Nanobody variants against urease subunit gamma

The target is urease subunit gamma: MNLTPREKDKLLISMAAMVARRRLERGVKLNYPEAIALISDFVVEGARDGRPVAELMEAGAHVIGRSQVMEGVAEMIHDVQVEATFPDGTKLVTVHEPIR

The starting nanobody, numbered sequentially along its chain, is: QLQLQESGPGLVKPSETLSLTCTVSGGSILFGFLPAGWIRQPPGKGLEWIGHILALSIRVYNPSLENRVTISVDTSKNQFSLKLSSVTAADTAVYYCARGRGFNMRDYHRGQGTLVTVSS

The predicted pose of the binder on its target:
Amino acid sequence: MNLTPREKDKLLISMAAMVARRRLERGVKLNYPEAIALISDFVVEGARDGRPVAELMEAGAHVIGRSQVMEGVAEMIHDVQVEATFPDGTKLVTVHEPIR
Amino acid sequence: QLQLQESGPGLVKPSETLSLTCTVSGGSILFGFLPAGWIRQPPGKGLEWIGHILALSIRVYNPSLENRVTISVDTSKNQFSLKLSSVTAADTAVYYCARGRGFNMRDYHRGQGTLVTVSS
Repeated sequence: MNLTPREKDKLLISMAAMVARRRLERGVKLNYPEAIALISDFVVEGARDGRPVAELMEAGAHVIGRSQVMEGVAEMIHDVQVEATFPDGTKLVTVHEPIR
Repeated sequence: QLQLQESGPGLVKPSETLSLTCTVSGGSILFGFLPAGWIRQPPGKGLEWIGHILALSIRVYNPSLENRVTISVDTSKNQFSLKLSSVTAADTAVYYCARGRGFNMRDYHRGQGTLVTVSS
């Protein structure tokens, strides 16, 4: 089965987020791409679930805390903009200061 | 090897939109969390990250520019683009496109750079 580029991208985000979650469960602090993947997957899955954009913007800032990432990672991530598919169409979700 | 080539106008009028395209050869912009993005260097100043895209759907922008920056991808042409709206003389700089080599955010391929002057 050939996946479209966008389908491959979603699978990659989902797999990276699963790896990141397993590392958190072992007490490992996340690096930059792991943190981005976890936040982005939360938004993508919330959109698939039909949660409103405004809810995801707010809740996305509570997915991961400063103590859960490696030193410096929180400061590297100011705003994360995620293109996500909702039941009624594709929309942009911006999470401001996602790691607090 | 991976090569990056900037293209676009070198002169932009104040209040208009700066538009640049980066063409990637020797590698794909698809497949993963290798960032593709833009850096600039104003005259006499250090390098400043503008923003980047991770995978096709995740964008991370410098917050000082966030309201004016759009980065887009054309996967069929293996290109990514920068639009910076409402430019002023402060946006005069050498603009570079860049592509990460791995998960180390400081390890990247960079184009030659193109000077963009904002002037009447």

All structures and changes in binding here are computed predictions, unconfirmed by measurement.

Candidate 1 changes Leu54 to Ala and Ile58 to Met in the binder's CDR2 loop. Leu54 rests on target Tyr32 and Ile36, and Ile58 on target Ile13, Ile36 and Ser40, all in helices. Against the parent (the best design so far, here the start), the pair likely loses heavily on binding. No reliable bound arrangement emerges. Shrinking one hydrophobic side chain and reshaping another may spoil the fit around target Ile36.

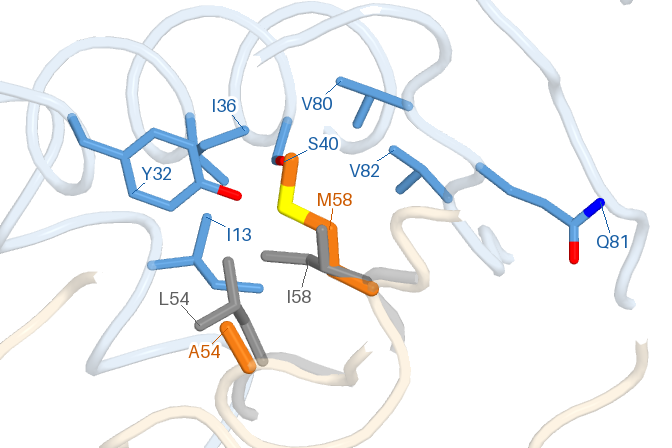
Leu54 to Ala and Ile58 to Met on the parent's pose, with old side chains gray, new ones orange, and target residues, including Ile13, Tyr32 and Ile36, blue. The close-ups each come from a single predicted structure, whose polar contacts are dashed; the text follows the consensus of the predictions, so the two can differ.

Candidate 2 changes Ile58 to Tyr and Arg59 to Ser. Beside Ile58 and its helical patch, Arg59 forms a backbone hydrogen bond with target strand residue Gln81 and a salt bridge with target Glu83. This form is predicted to grip the target far less tightly. Its placement is uncertain. A crowded aromatic ring, the missing positive charge or both could be responsible.

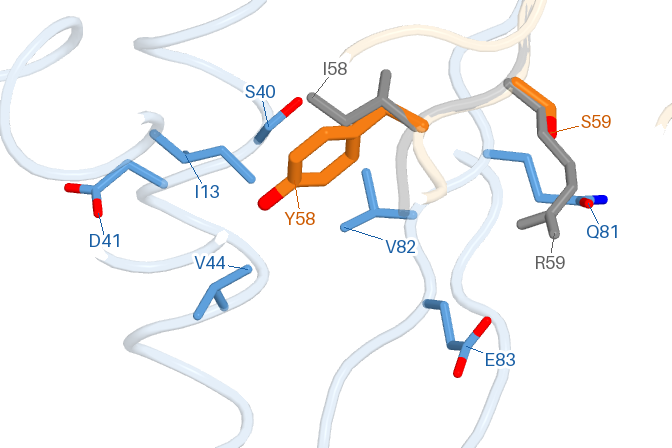
Ile58 to Tyr and Arg59 to Ser on the parent's pose, near target Ile13, Ser40, Gln81 and Glu83.

Candidate 3 changes Phe33 to Tyr in CDR1, where the ring touches target Leu12, Ile13, Ala16 and Ala37. Swapping in Tyr is expected to leave an about equally good binder, and the parent stays. Tyr33 lies against target Pro33 and Ala37 and hydrogen bonds to their backbone, perhaps making up for the hydrophobic contacts it gives up.

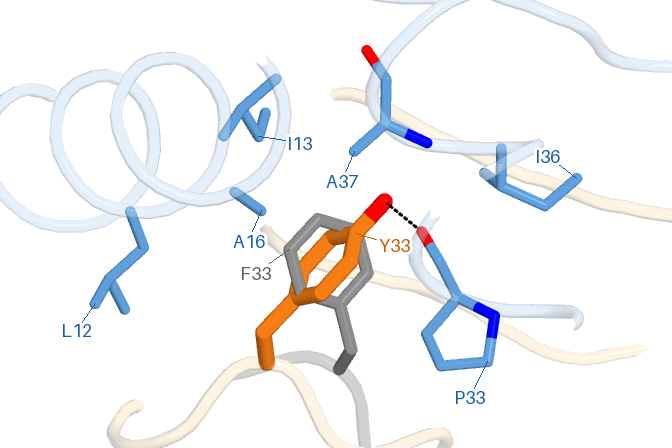
Phe33 to Tyr among target Leu12, Ile13, Ala16, Pro33 and Ala37.

Candidate 4 changes Phe31 to Leu in CDR1 and His52 to Ile in CDR2. Phe31 has no lasting target contact, while His52 hydrogen bonds to target Tyr32. Against the parent, the pair likely loses on binding. There is no dependable model of the complex. Ile has no side-chain group for that hydrogen bond, a plausible cause, though Leu31 may contribute.

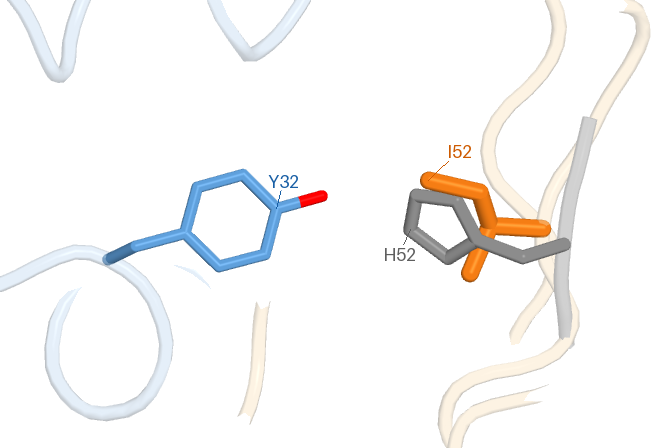
His52 to Ile beside target Tyr32.

Candidate 5 changes only Ile58 to Leu, at the patch formed by target Ile13, Ile36 and Ser40. The Leu form is predicted to hold the target much less tightly, and it finds no clear docking position. Since the two residues match in size and are both hydrophobic, the site probably depends on the shape of Ile, which branches next to the backbone.

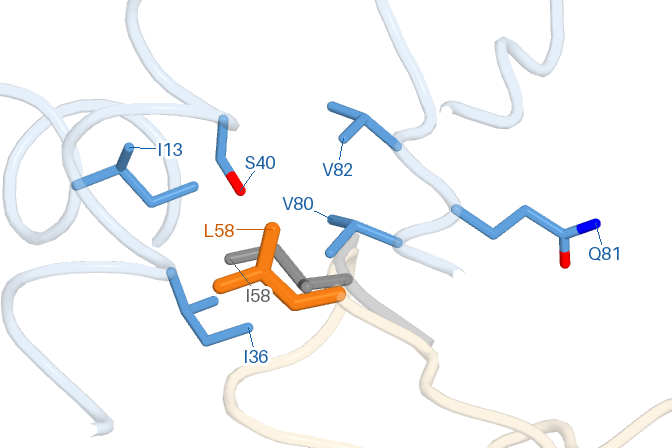
Ile58 to Leu among target Ile13, Ile36, Ser40 and Val82.

Candidate 6 changes Phe31 to Glu and Leu56 to Tyr. Phe31 has no regular partner on the target, whereas Leu56 in CDR2 touches target Pro5 and Asp9 and hydrogen bonds to the latter through its backbone. The swap is expected to leave a weaker binder. The new contacts are unresolved. Tyr may be too bulky here, or Glu may unsettle CDR1.

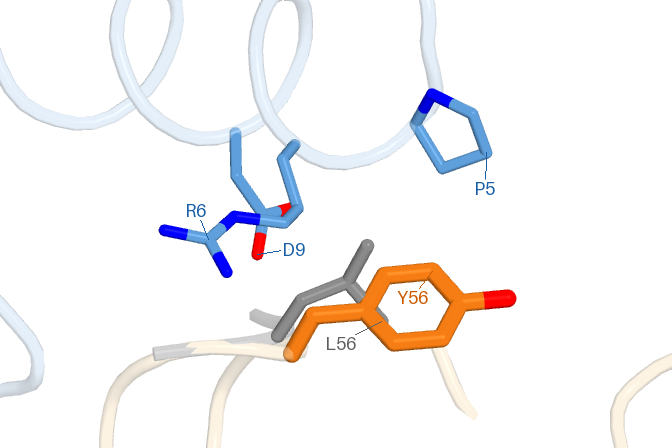
Leu56 to Tyr near target Pro5, Arg6 and Asp9.

Candidate 7 changes Leu54 to Ile and Ala55 to Leu. Leu54 sits on target Tyr32 and Ile36, and the small Ala55 reaches only target Asp9. Against the parent, the pair likely wins on binding, and both mutations carry forward. Ile54 keeps the same partners, while Leu55 extends to target Leu12 and Ile13, and binder Phe33 loses touch with that Ile13. Fuller coverage of this hydrophobic helix face probably helps, although neither mutation is tested alone.

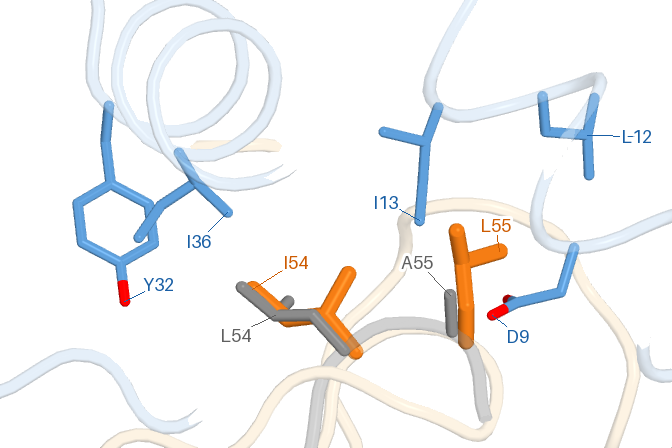
Leu54 to Ile and Ala55 to Leu with target Asp9, Leu12, Ile13, Tyr32 and Ile36.

Candidate 8 changes Met105 to Pro in CDR3. In the current parent, Met105 touches target Met76. The Pro form is predicted to grip the target more tightly and becomes the parent. Pro105 meets both Tyr32 and Met76 of the target, and binder Phe33, His52 and Ser57 gain packing against target Ile13, Tyr32 and Glu83, respectively. The ring may stiffen the loop in a useful shape while supplying a compact nonpolar surface.

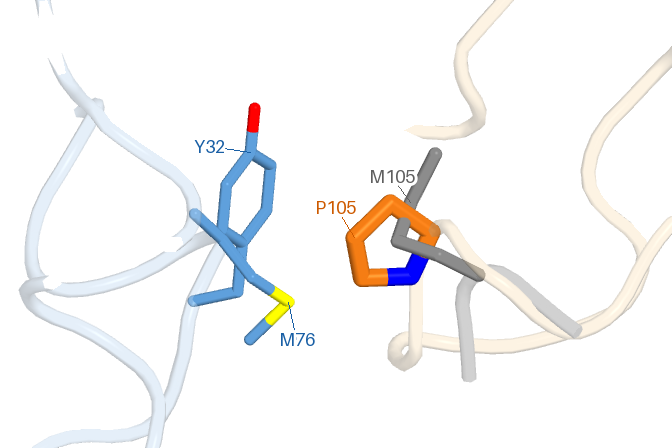
Met105 to Pro beside target Tyr32 and Met76.

Candidate 9 changes Phe103 to Asp and Asn104 to Asp in CDR3. Phe103 leans on target Pro33, and Asn104 only grazes target Met76. Swapping in both is expected to give a stronger binder, and both are kept. Their own contacts stay the same. Binder Phe33 gains target Ile36, while His52 stops packing against target Tyr32 and Arg59 loses its salt bridge. These contacts do not explain the gain, which might reflect loop shape or charge.

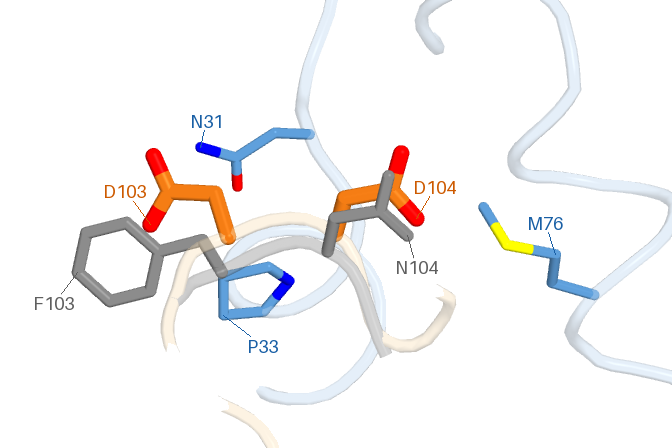
Phe103 to Asp and Asn104 to Asp near target Asn31, Pro33 and Met76.

Candidate 10 changes Ile58 to Asp and Pro105 to Val. Ile58 covers target Ile13, Ile36 and Ser40, and Pro105 covers target Tyr32 and Met76. Against the parent, the pair likely loses on binding by a wide margin. The binder cannot be placed with confidence. Burying a charge on a largely hydrophobic patch is probably costly, and removing the proline ring may add to the cost.

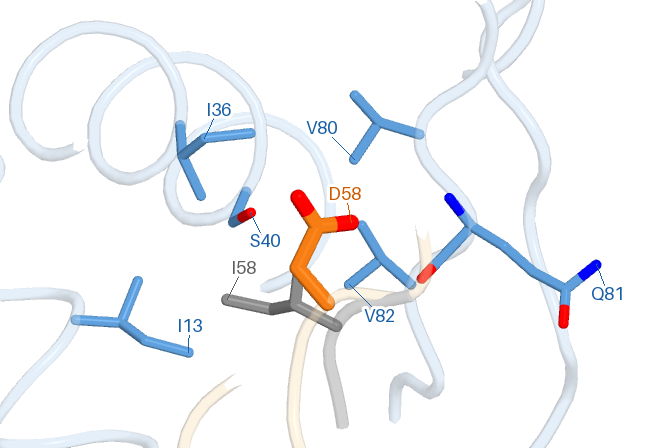
Ile58 to Asp on the parent's pose, among target Ile13, Ile36 and Ser40.

Candidate 11 changes Leu55 to Ile and Ser57 to Asp. Leu55 touches target Asp9, Leu12 and Ile13, while Ser57 lies against target Glu83, their backbones hydrogen bonded. This form is predicted to grip far less tightly. Ile55 keeps its partners, but Asp57 loses the backbone bond and merely brushes target Gln81. Binder Leu56 shifts, and Phe33 and Ile58 lose some packing. Repulsion between Asp57 and target Glu83 is a plausible cause, though Ile55 may share the blame.

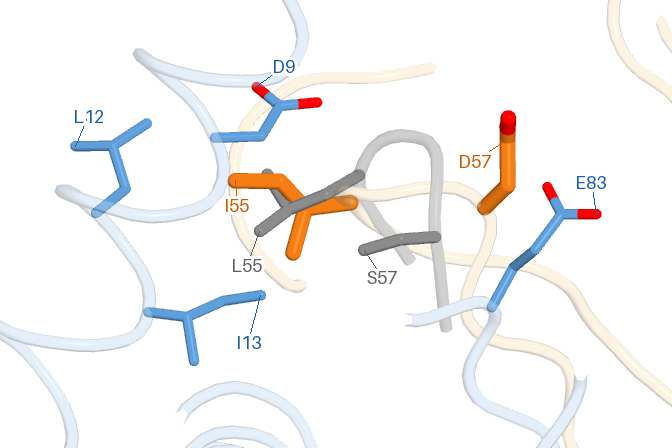
Leu55 to Ile and Ser57 to Asp with target Asp9, Leu12, Ile13 and Glu83.

Candidate 12 changes Ile54 to Arg and Ser57 to Arg. Ile54 contacts target Tyr32 and Ile36, and Ser57 pairs with target Glu83. The swap is expected to leave a much weaker binder. Arg57 keeps the backbone bond and forms a salt bridge with target Asp9, but sits near the like-charged target Arg6. Arg54 loses target Ile36, binder His52 loses its hydrogen bond, and Phe33 leaves target Leu12 and Ala16. Disturbed packing and repulsion seem to outweigh the added polar contacts, which include a restored Arg59 salt bridge.

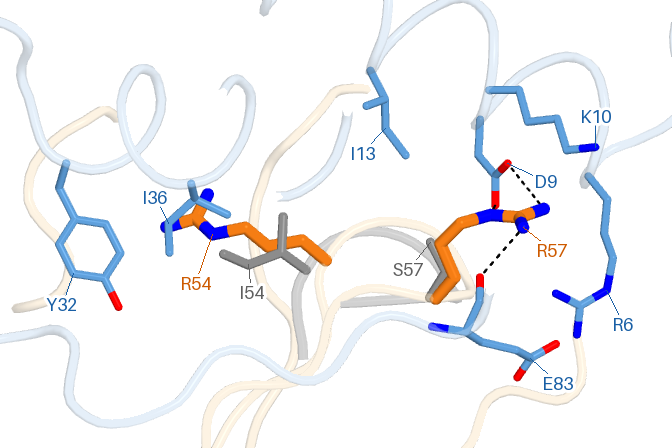
Ile54 to Arg and Ser57 to Arg with target Arg6, Asp9, Tyr32, Ile36 and Glu83.

Candidate 13 changes Pro105 to Thr, where the ring meets target Tyr32 and Met76. Against the parent, Thr likely loses badly on binding. It keeps both partners, but binder Asp103 comes away from target Pro33 and binder Arg106 from target Met76. This suggests that proline helps position its neighbors in the loop.

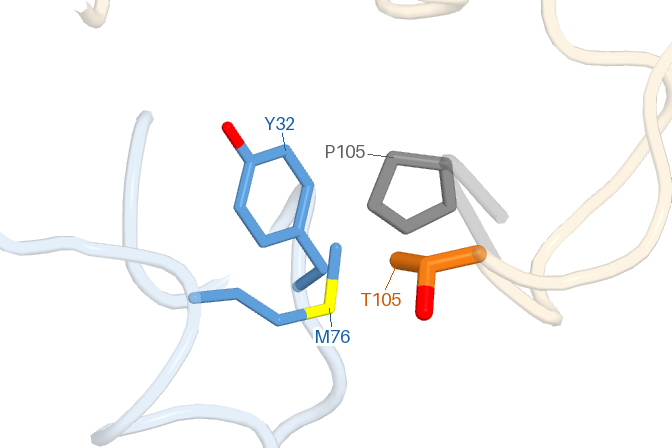
Pro105 to Thr beside target Tyr32 and Met76.

Candidate 14 changes Pro105 to Ala at the same site on target Tyr32 and Met76. The Ala form is predicted to grip less tightly, though the drop is smaller than with Thr. Ala105 reaches only Tyr32. It lacks the ring's constraint, but a small nonpolar group may disturb the loop less than the branched, polar Thr.

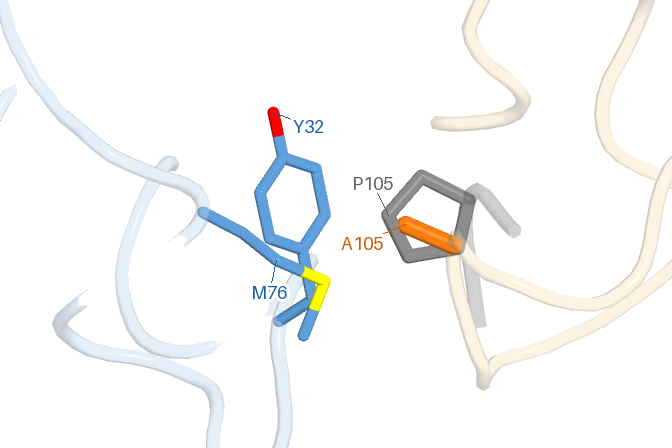
Pro105 to Ala beside target Tyr32 and Met76.

Candidate 15 changes Asp103 to Thr, at the contact with target Pro33. Swapping in Thr is expected to leave a roughly equal binder, so the parent keeps Asp. Thr103 makes the same contact, suggesting that this position does not need a negative charge.

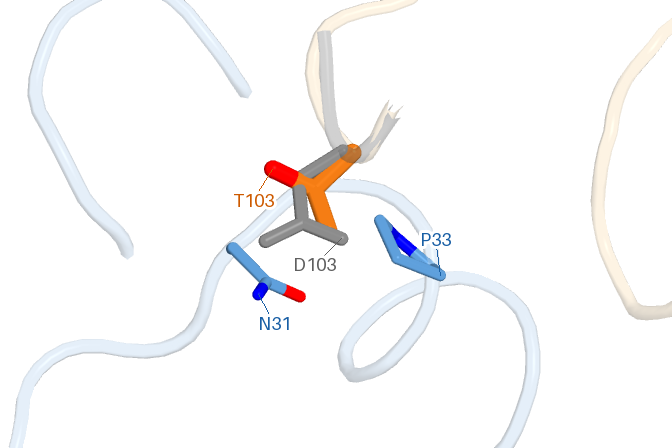
Asp103 to Thr near target Asn31 and Pro33.

Candidate 16 changes Leu55 to His, where Leu spans target Asp9, Leu12 and Ile13. Against the parent, His likely loses on binding. Binder His55 and Ser57 both hydrogen bond to target Asp9, and Arg59 regains its salt bridge, but His55 misses target Ile13 and Phe33 loses target Ala16. Hydrophobic coverage of this helix appears to be worth more than extra polar bonds.

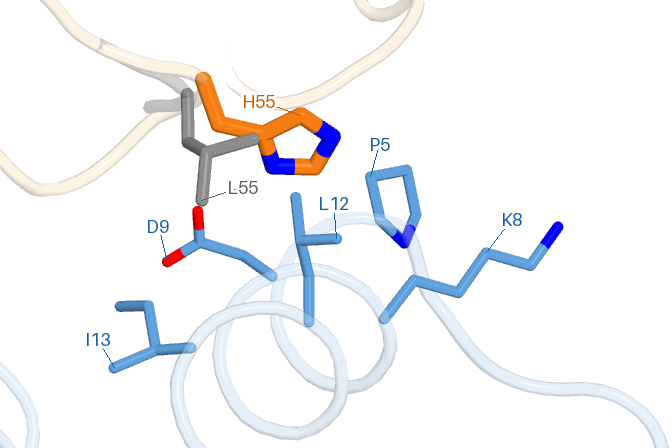
Leu55 to His with target Asp9, Leu12 and Ile13.

Candidate 17 changes Asp104 to Ala, at a position that only skims target Met76. The Ala form is predicted to grip far less tightly. Ala104 has no persistent contact, and binder Phe33, Glu66 and Asp103 lose packing against target Leu12, Asp79 and Pro33, respectively. Its faint direct contact cannot explain so large an effect, so Asp104 may act by supporting the conformation of CDR3.

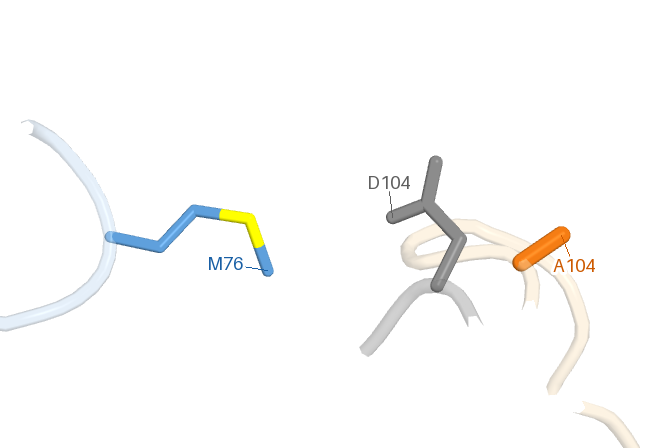
Asp104 to Ala near target Met76.

The best design overall is candidate 9, which carries Leu54 to Ile, Ala55 to Leu, Phe103 to Asp, Asn104 to Asp and Met105 to Pro. It is predicted to bind far better than the start, and its interface is modelled with confidence.

Its sequence is: QLQLQESGPGLVKPSETLSLTCTVSGGSILFGFLPAGWIRQPPGKGLEWIGHIILLSIRVYNPSLENRVTISVDTSKNQFSLKLSSVTAADTAVYYCARGRGDDPRDYHRGQGTLVTVSS

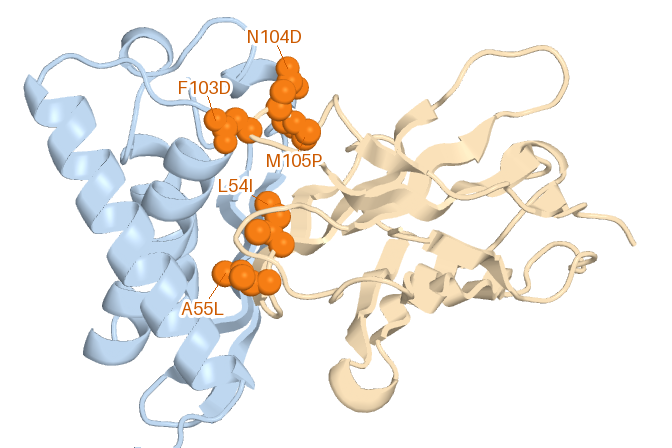
The whole final complex, with the target pale blue, the binder pale orange and side chains that differ from the start as orange spheres.

The predictions favor a binder that covers the target's helices with closely fitting hydrophobic side chains: Ile58 on target Ile13, Ile36 and Ser40, Ile54 on target Tyr32 and Ile36, and Leu55 on target Leu12 and Ile13. An aromatic ring at binder position 33, either Phe or Tyr, extends that surface. Around it, the favored designs keep the backbone bonds from binder Ser57 and Arg59 to target Glu83 and Gln81, along with hydrogen bonds from His52 to target Tyr32 and from the Leu56 backbone to target Asp9. In CDR3, they have Pro105 against target Tyr32 and Met76, Asp at 104, and either Asp or Thr at 103.

The predictions argue against replacing binder Ile58, even with Leu, against Thr or Ala at 105, and against Ala at 104. Charged residues at binder positions 54, 57 and 58 also fare poorly, although each appears only alongside a second mutation. Added hydrogen bonds and salt bridges bring no predicted gain where they come at the expense of hydrophobic packing.